Interviewer: The target is a peptidyl-prolyl cis-trans isomerase from a Gemmatimonadota bacterium: MKPTRRGVSLSVAVALAIAACGDDVTGPQNPEDVTFAAALGINLSAMTKLPSGVYIQTVTEGTGGQLIANNLFVADYKGWFSNGTLFDSGRLEGFRLSEMIPGFTGGAIGMRTGEVRKIVAPSVLGYGGNPPRDSGIPPNAVLVFEVTLIQISP

The starting binder is a nanobody of 119 residues: EVQLVESGGGLVQPGGSLRLSCAASGRSISSYNMGWFRQAPGQEREFVALIRSEGDSTDYSDSAKGRFTISRDNAKNTVYLQMNSLKPEDTGVYFCAAIESGAFPKYYWGQGTQVTVSS

The predicted pose of the binder on its target:
């Protein structure tokens, strides 16, 4: 999990991540419980809160059919911690939506092709208290995603 | 780190068949989802086939369904793509990927093998 993200141990970002993650170590965190870096452009009051606690906001409208859990799909994504640190980005393909983390899956349900959607996931619907070993992901992190849906397949 | 080396590409006429192999080293493929992707000149890399670590379930792109079969041999640490009924549209560099299971899959790529389908 470190090749693209971890170029330099100098990591001014490491110091910033430590400050942001200090409050998250003790247990589950909800989007309402954290401060989002301004660059992320997150305003929870302008987003739709789903029953699960995931927040969503359509940035660009899509067209056509709606994505469901059992679809194969192609999407570009970026993922950040609440402090604004980009922890991953890329293109998802070959997997069904239900195979992603629960916050991503639940947040992306209903997307249409061409849609860009922001998703804010509570930590329990992200990596929880036990993120992957050597991932650099803090326990109990609230996650922010921006997803561009490119294709839905049955 | 897992390392992947593809082989079996070549020149073939339309309607022909090729079998690609992906030999893995460094790690056992049994713990990875394994996939084949392809890239035509001037285009982005696209998904072709996936075989999952759990249960060996498979999925294929629309263009590959019914013509291509992904399989794995964990004892030989090798993944295969059997390609039948090849078309000129299948021309491209074929890449093997080892893909970590989990929340967001991490991809480890091979260097690719060229497949050319021309009459």
């Amino acid at each position: 999990m470190k090749p693209t993200r971890r170029g330099v141990s100098l990591s001014v970002a490491v110091a910033l991540a430590i400050a942001a993650c200090g409050d998250d170590v003790t247990g589950p965190q909800n989007p309402e419980d954290v401060t989002f870096a301004a660059a992320l452009g997150i305003n929870l009051s302008a987003m739709t809160k789903l029953p699960s606690g995931v927040y969503i906001q359509t940035v660009t409208e899509g067209t056509g059919g709606q994505l469901i859990a059992n679809n194969l799909f192609v999407a570009d994504y970026k993922g950040w911690f609440s402090n604004g640190t980009l922890f991953d980005s890329g293109r998802l393909e070959g997997f069904r939506l239900s195979e992603m983390i629960p916050g991503f899956t639940g947040g992306a349900i209903g997307m249409r092709t061409g849609e860009v959607r922001k998703i804010v996931a509570p930590s329990v619907l992200g990596y929880g208290g036990n993120p992957p070993r050597d991932s650099g992901i803090p326990p109990n992190a609230v996650l922010v995603f921006e997803v561009t849906l490119i294709q839905i397949s049955p | 780190e897992v390392q992947l080396v593809e082989s079996g590409g070549g020149l073939v006429q339309p309607g022909g068949s090729l079998r690609l192999s992906c030999a893995a080293s460094g790690r056992s493929i049994s713990s990875y989802n394994m996939g084949w992707f392809r890239q035509a000149p001037g285009q982005e890399r696209e998904f072709v086939a996936l075989i999952r670590s759990e249960g060996d379930s498979t999925d294929y792109s629309d263009s590959a369904k019914g013509r291509f079969t992904i399989s794995r041999d964990n004892a030989k640490n090798t993944v295969y793509l059997q390609m039948n009924s090849l078309k000129p549209e299948d021309t491209g560099v074929y890449f093997c990927a080892a893909i970590e299971s989990g929340a967001f899959p991490k991809y480890y790529w091979g260097q690719g093998t060229q497949v050319t389908v021309s009459s």

Where do they meet?

Designer: Mostly at a target loop. All structures and outcomes here are computed, with nothing measured in an assay. Numbering is sequential along each chain, with no antibody scheme.

The binder's Asn33, Leu50, Ile99 and Pro105 gather around target Phe95. Binder Glu44, Arg52 and Asp59 form salt bridges with target Arg91, Glu99 and Arg96, respectively. In the binder's CDR3 loop, Phe104 lies against the target's Tyr77, Leu92, Phe104 and Phe145.

Interviewer: The first trial is A103E. If built, would it beat the starting design at binding?

Designer: Probably not; it is predicted to fall far short. Ala103 rests against target Ile101 and Tyr127, whereas the glutamate variant has no reliable placement. Burying a longer, charged side chain beside those largely nonpolar groups is probably costly.

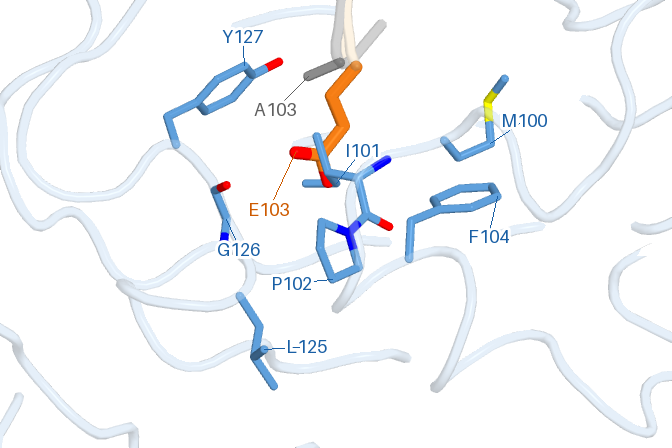
A103E overlaid on the earlier pose near target Ile101 and Tyr127, with the old side chain gray, the new one orange and target residues blue. The close-ups each come from a single predicted structure, whose polar contacts are dashed; only those that persist from model to model count as bonds in the text.

Interviewer: Does S101L+A103P reduce affinity?

Designer: Yes, predicted affinity drops. Binder Ser101 has no steady partner to lose, while Ala103 touches target Ile101 and Tyr127. The variant's binding position is uncertain, so contacts don't explain the drop, and neither replacement can be blamed alone.

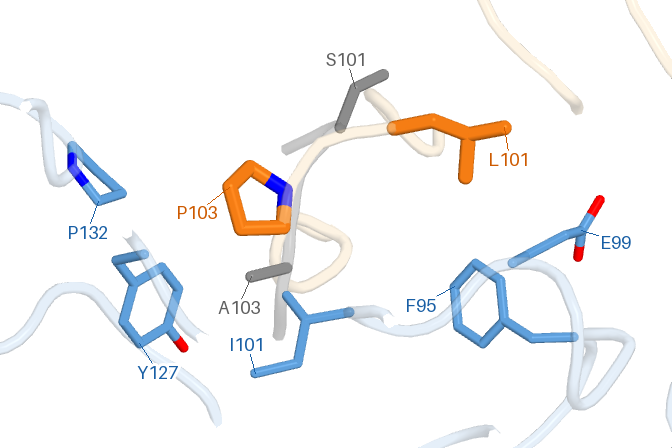
S101L+A103P with target Phe95, Glu99, Ile101, Tyr127 and Pro132.

Interviewer: After L50P, how does binding compare with the start?

Designer: It is predicted to be far worse. Leu50 in CDR2 sits against target Phe95, and with proline no convincing complex emerges. Proline has less reach and lacks a backbone NH, so it may both lose that contact and distort the binder's strand.

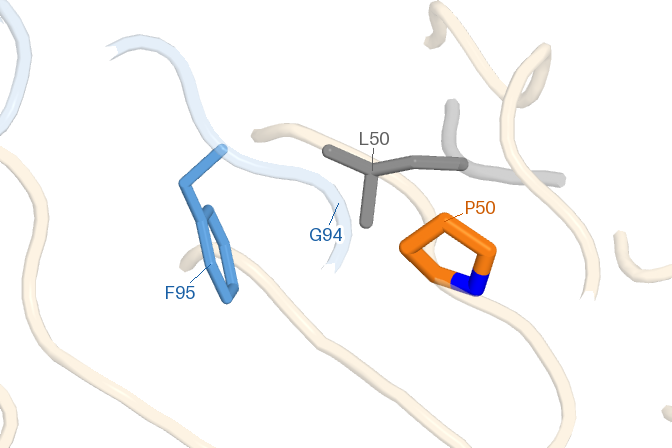
L50P beside target Gly94 and Phe95.

Interviewer: Would an R52S variant outdo the starting design?

Designer: Probably not; its computed binding is far weaker. Arg52 in CDR2 pairs with target Glu99 but also lies near the like-charged target Arg96. Serine leaves no dependable pose, which suggests that the salt bridge and arginine's reach outweigh any repulsion.

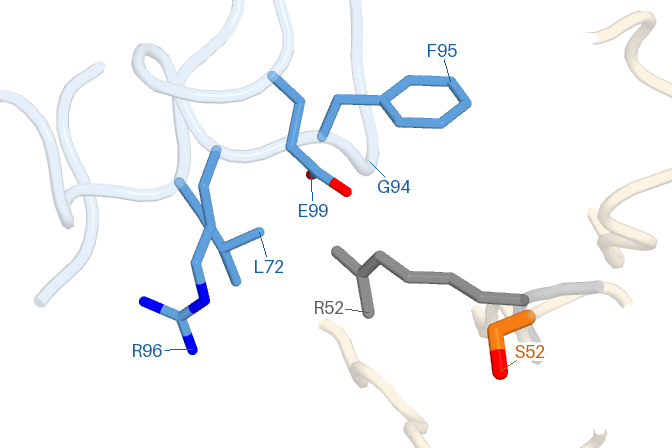
R52S overlaid on the earlier pose, near target Phe95, Arg96 and Glu99.

Interviewer: Does I99Y cost affinity?

Designer: Yes, a large loss is predicted. The binder's Ile99 helps cradle target Phe95, and the tyrosine variant cannot be placed with confidence. A bulky ring may not fit where the compact isoleucine does.

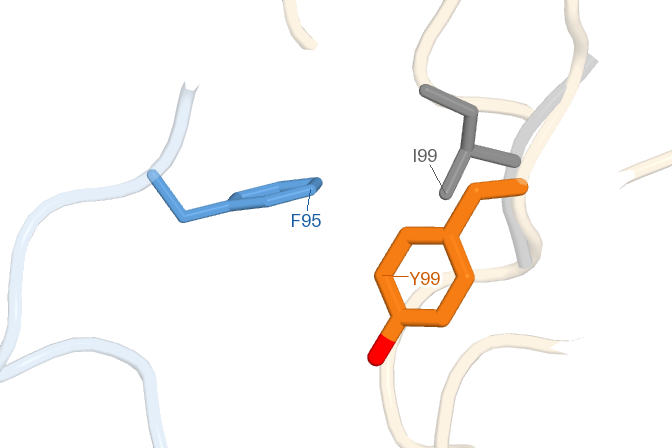
I99Y overlaid on the earlier pose, beside target Phe95.

Interviewer: How does the binder fare following Y107W?

Designer: Its modelled binding is worse, so the starting design remains the current lead. Tyr107 in CDR3 hydrogen-bonds to the backbone of target Glu93. Tryptophan is larger, with a differently placed donor, and may fail to reproduce that bond, though its pose is too uncertain to tell.

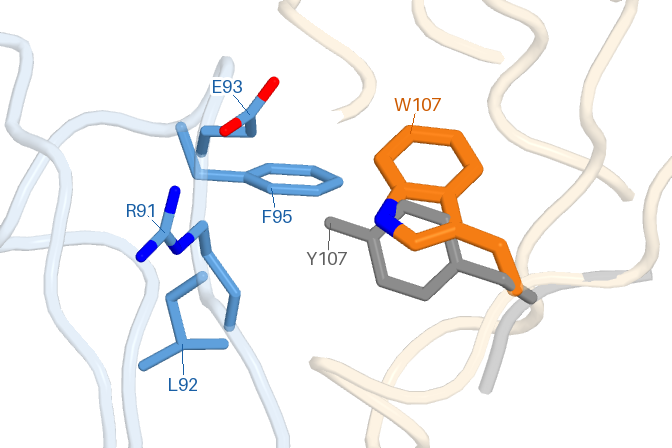
Y107W overlaid on the earlier pose, with target Arg91, Leu92, Glu93 and Phe95.

Interviewer: Suppose G102Y+A103P were built. Would it beat the current lead?

Designer: Most likely, yes; it is predicted to bind better and becomes the current lead. Binder Gly102 has no steady contact, whereas Tyr102 lies against target Tyr127 and Pro132. Pro103 touches the same pair, in place of alanine's contacts with target Ile101 and Tyr127, and its backbone hydrogen-bonds to Tyr127. The pose shifts, and binder Arg45 gains a salt bridge with target Glu93.

Packing between rings and a stiffer loop may both help, but this trial alone cannot divide the credit.

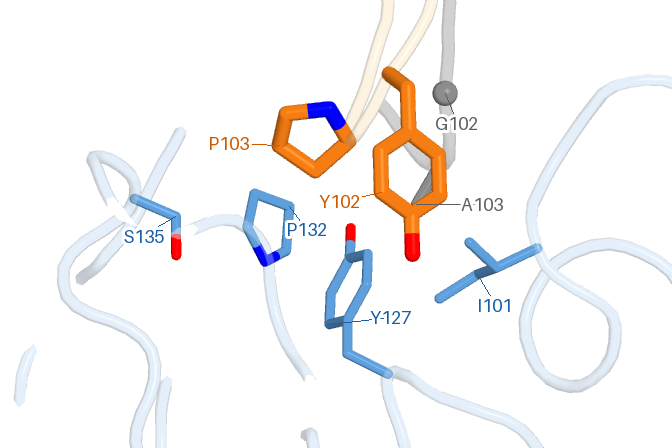
G102Y+A103P with target Ile101, Tyr127, Pro132 and Ser135.

Interviewer: Does adding S101L to that design reduce affinity?

Designer: No, predicted affinity rises, and the replacement is carried forward. Ser101 only grazes target Phe95, while leucine settles against Phe95 and Met100, plausibly covering more hydrophobic surface. Binder Pro105 trades target Phe95 for Tyr77, and the Arg45 salt bridge disappears.

This design differs from the unsuccessful S101L+A103P variant only by Tyr102, so the tyrosine appears to matter in this combination.

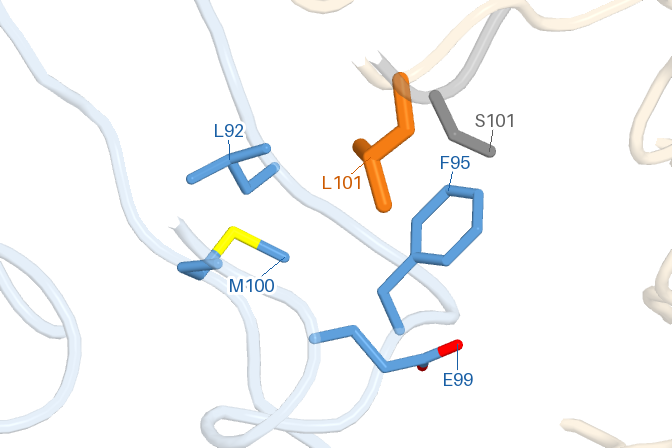
S101L with target Leu92, Phe95, Glu99 and Met100.

Interviewer: Following L101K, how does binding compare with the current lead?

Designer: It is computed to be worse. Lysine keeps leucine's contact with target Phe95 but loses Met100. Binder Asn33 and Leu50 also leave Phe95, and Arg52 stops packing against target Glu99. New contacts from binder Pro105 to Phe95 and Tyr107 to Glu93 apparently don't compensate. This patch seems to prefer a nonpolar side chain.

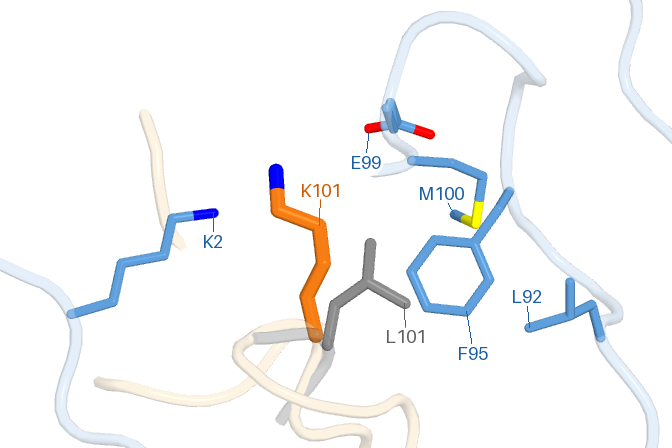
L101K near target Leu92, Phe95, Glu99 and Met100.

Interviewer: Would L101R+F104Y, if made, bind more tightly than the current lead?

Designer: Probably not; it is expected to fall short. Arg101 touches target Phe95 and hydrogen-bonds to the backbone of target Glu99, but gives up Met100. In the current lead, binder Phe104 lies against target Phe87, Asp88, Tyr127 and Ile137; tyrosine keeps all but Tyr127.

Binder Pro105 and Tyr107 gain contact with Phe95, while Asn33 and Leu50 lose it and Pro105 leaves target Tyr77. The resemblance to the lysine trial casts suspicion on arginine, but either replacement could contribute.

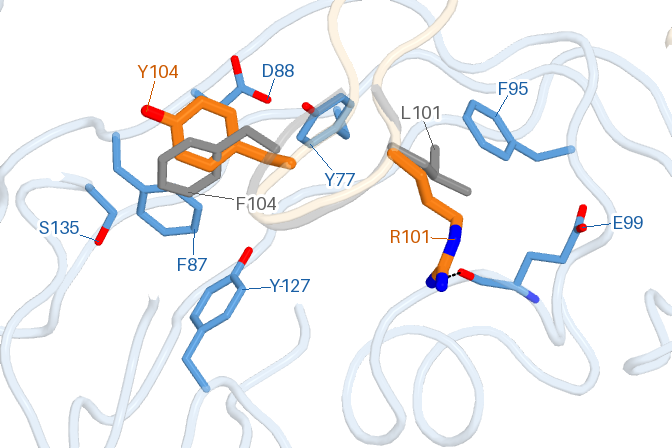
L101R+F104Y near target Phe87, Asp88, Phe95, Glu99 and Tyr127.

Interviewer: Does Y107K weaken binding?

Designer: Yes, the prediction is weaker binding. In the current lead, Tyr107 only brushes target Arg91, Glu93 and Phe95, while lysine makes a hydrogen bond to the Arg91 backbone. Those contacts don't explain the loss, though placing a positive charge near an arginine might.

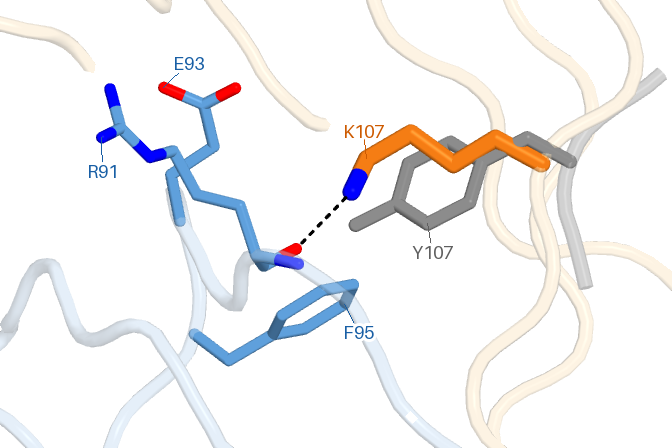
Y107K with target Arg91, Glu93 and Phe95.

Interviewer: Where does P103D leave the binder relative to the current lead?

Designer: Far behind in predicted binding. Pro103 nestles against target Tyr127, Pro132 and Ile137, with its backbone hydrogen bond to Tyr127. Aspartate yields no trustworthy pose. As with glutamate earlier, a charge seems poorly suited to this spot, and the loop may also lose rigidity.

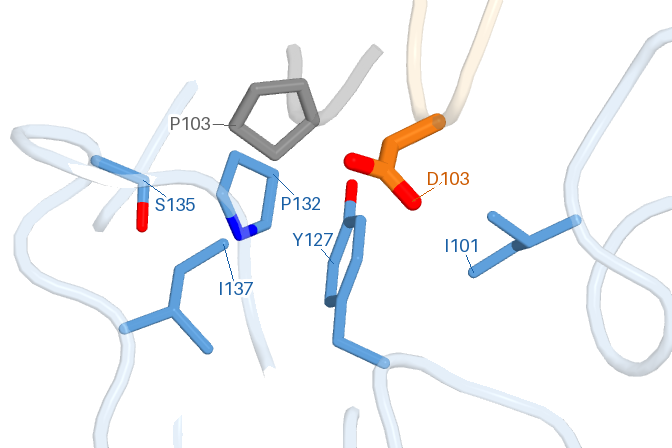
P103D near target Ile101, Tyr127, Pro132 and Ile137.

Interviewer: And would P103H beat the current lead?

Designer: Probably not; modelled binding is far poorer. Proline's contacts with target Tyr127, Pro132 and Ile137 give way to an uncertain placement. Histidine is mostly neutral, so charge is unlikely to be the whole story. The position seems to favor something small and nonpolar.

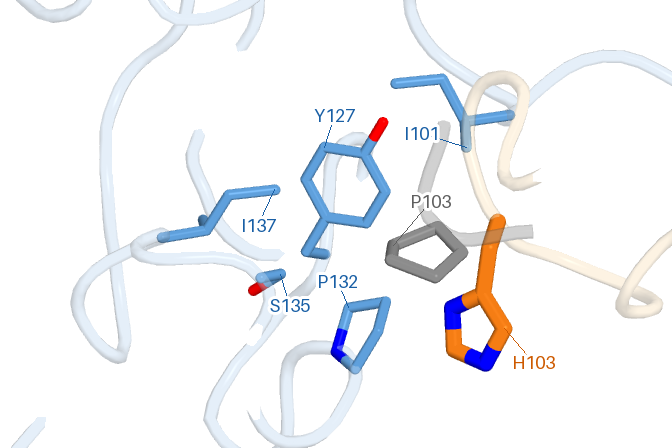
P103H near target Ile101, Tyr127, Pro132 and Ile137.

Interviewer: Does F104Q+Y107A lower affinity?

Designer: Yes, computed affinity falls steeply, and no clear binding arrangement remains. Glutamine removes the ring lying against target Phe87, Asp88, Tyr127 and Ile137, while alanine removes the one skimming Arg91, Glu93 and Phe95. Losing aromatic surface is a plausible cause, but the two effects cannot be separated.

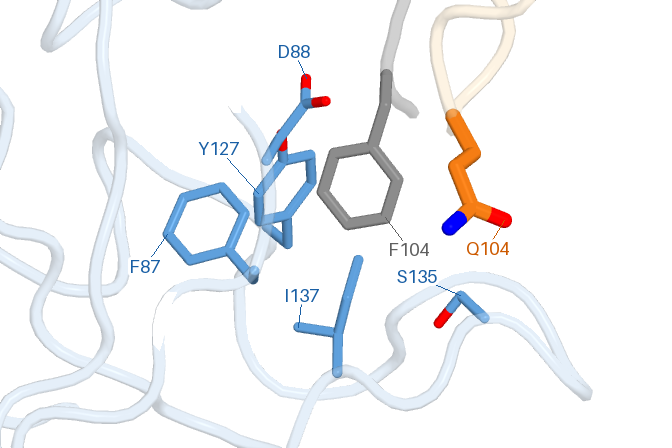
F104Q, from the double variant overlaid on the earlier pose, near target Phe87, Asp88, Tyr127 and Ile137.

Interviewer: With L50W, how does the binder compare with the current lead?

Designer: It is predicted to bind far worse. Leu50 still rests on target Phe95, and the tryptophan variant finds no credible fit, perhaps through crowding. Together with the proline result, this suggests that leucine's size and shape matter beyond its hydrophobicity.

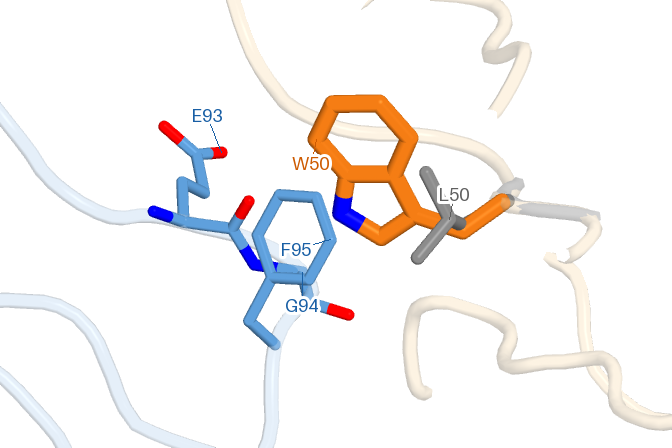
L50W overlaid on the earlier pose, with target Glu93, Gly94 and Phe95.

Interviewer: Which design comes out best overall?

Designer: The one carrying S101L+G102Y+A103P. Its predicted binding is far better than the start's, and its interface is modelled with confidence.

Its sequence is: EVQLVESGGGLVQPGGSLRLSCAASGRSISSYNMGWFRQAPGQEREFVALIRSEGDSTDYSDSAKGRFTISRDNAKNTVYLQMNSLKPEDTGVYFCAAIELYPFPKYYWGQGTQVTVSS

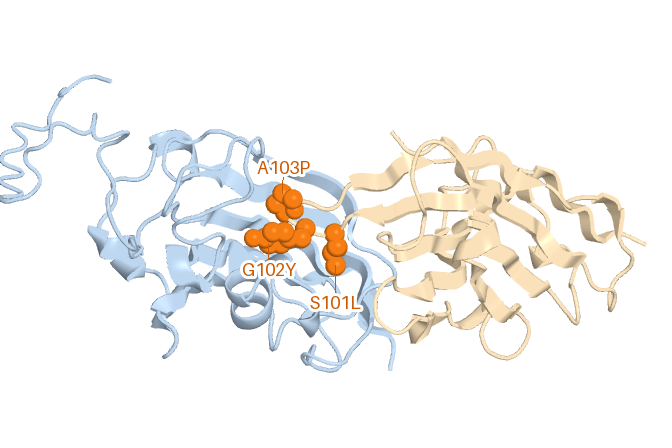
The whole final complex, with the target pale blue, the binder pale orange and the side chains of S101L+G102Y+A103P as orange spheres.

Interviewer: So what does this target want from a binder?

Designer: The predictions favor a close, largely aliphatic fit around target Phe95, supplied by binder Leu50, Ile99 and Leu101 alongside Asn33, with Leu101 also reaching target Met100. They favor a run of rings in CDR3: Tyr102 and a compact Pro103 against target Tyr127 and Pro132, Phe104 against target Phe87, Tyr127 and Ile137, and Pro105 against target Tyr77 and Leu92.

Around that core, they favor keeping binder Arg52 paired with target Glu99, and tyrosine at binder position 107 despite its light contact. The binder's Glu44 and Asp59 salt bridges persist, as do its Phe37 and Phe47 contacts with target Glu93 and Gly94, though no trial tests them.

On the binder, the predictions argue against tryptophan or proline at 50, tyrosine at 99, positive charge at 101, and acidic or bulky polar residues at 103. They also favor judging neighboring CDR3 replacements together, since the same pair can fare poorly with glycine between them and well with tyrosine.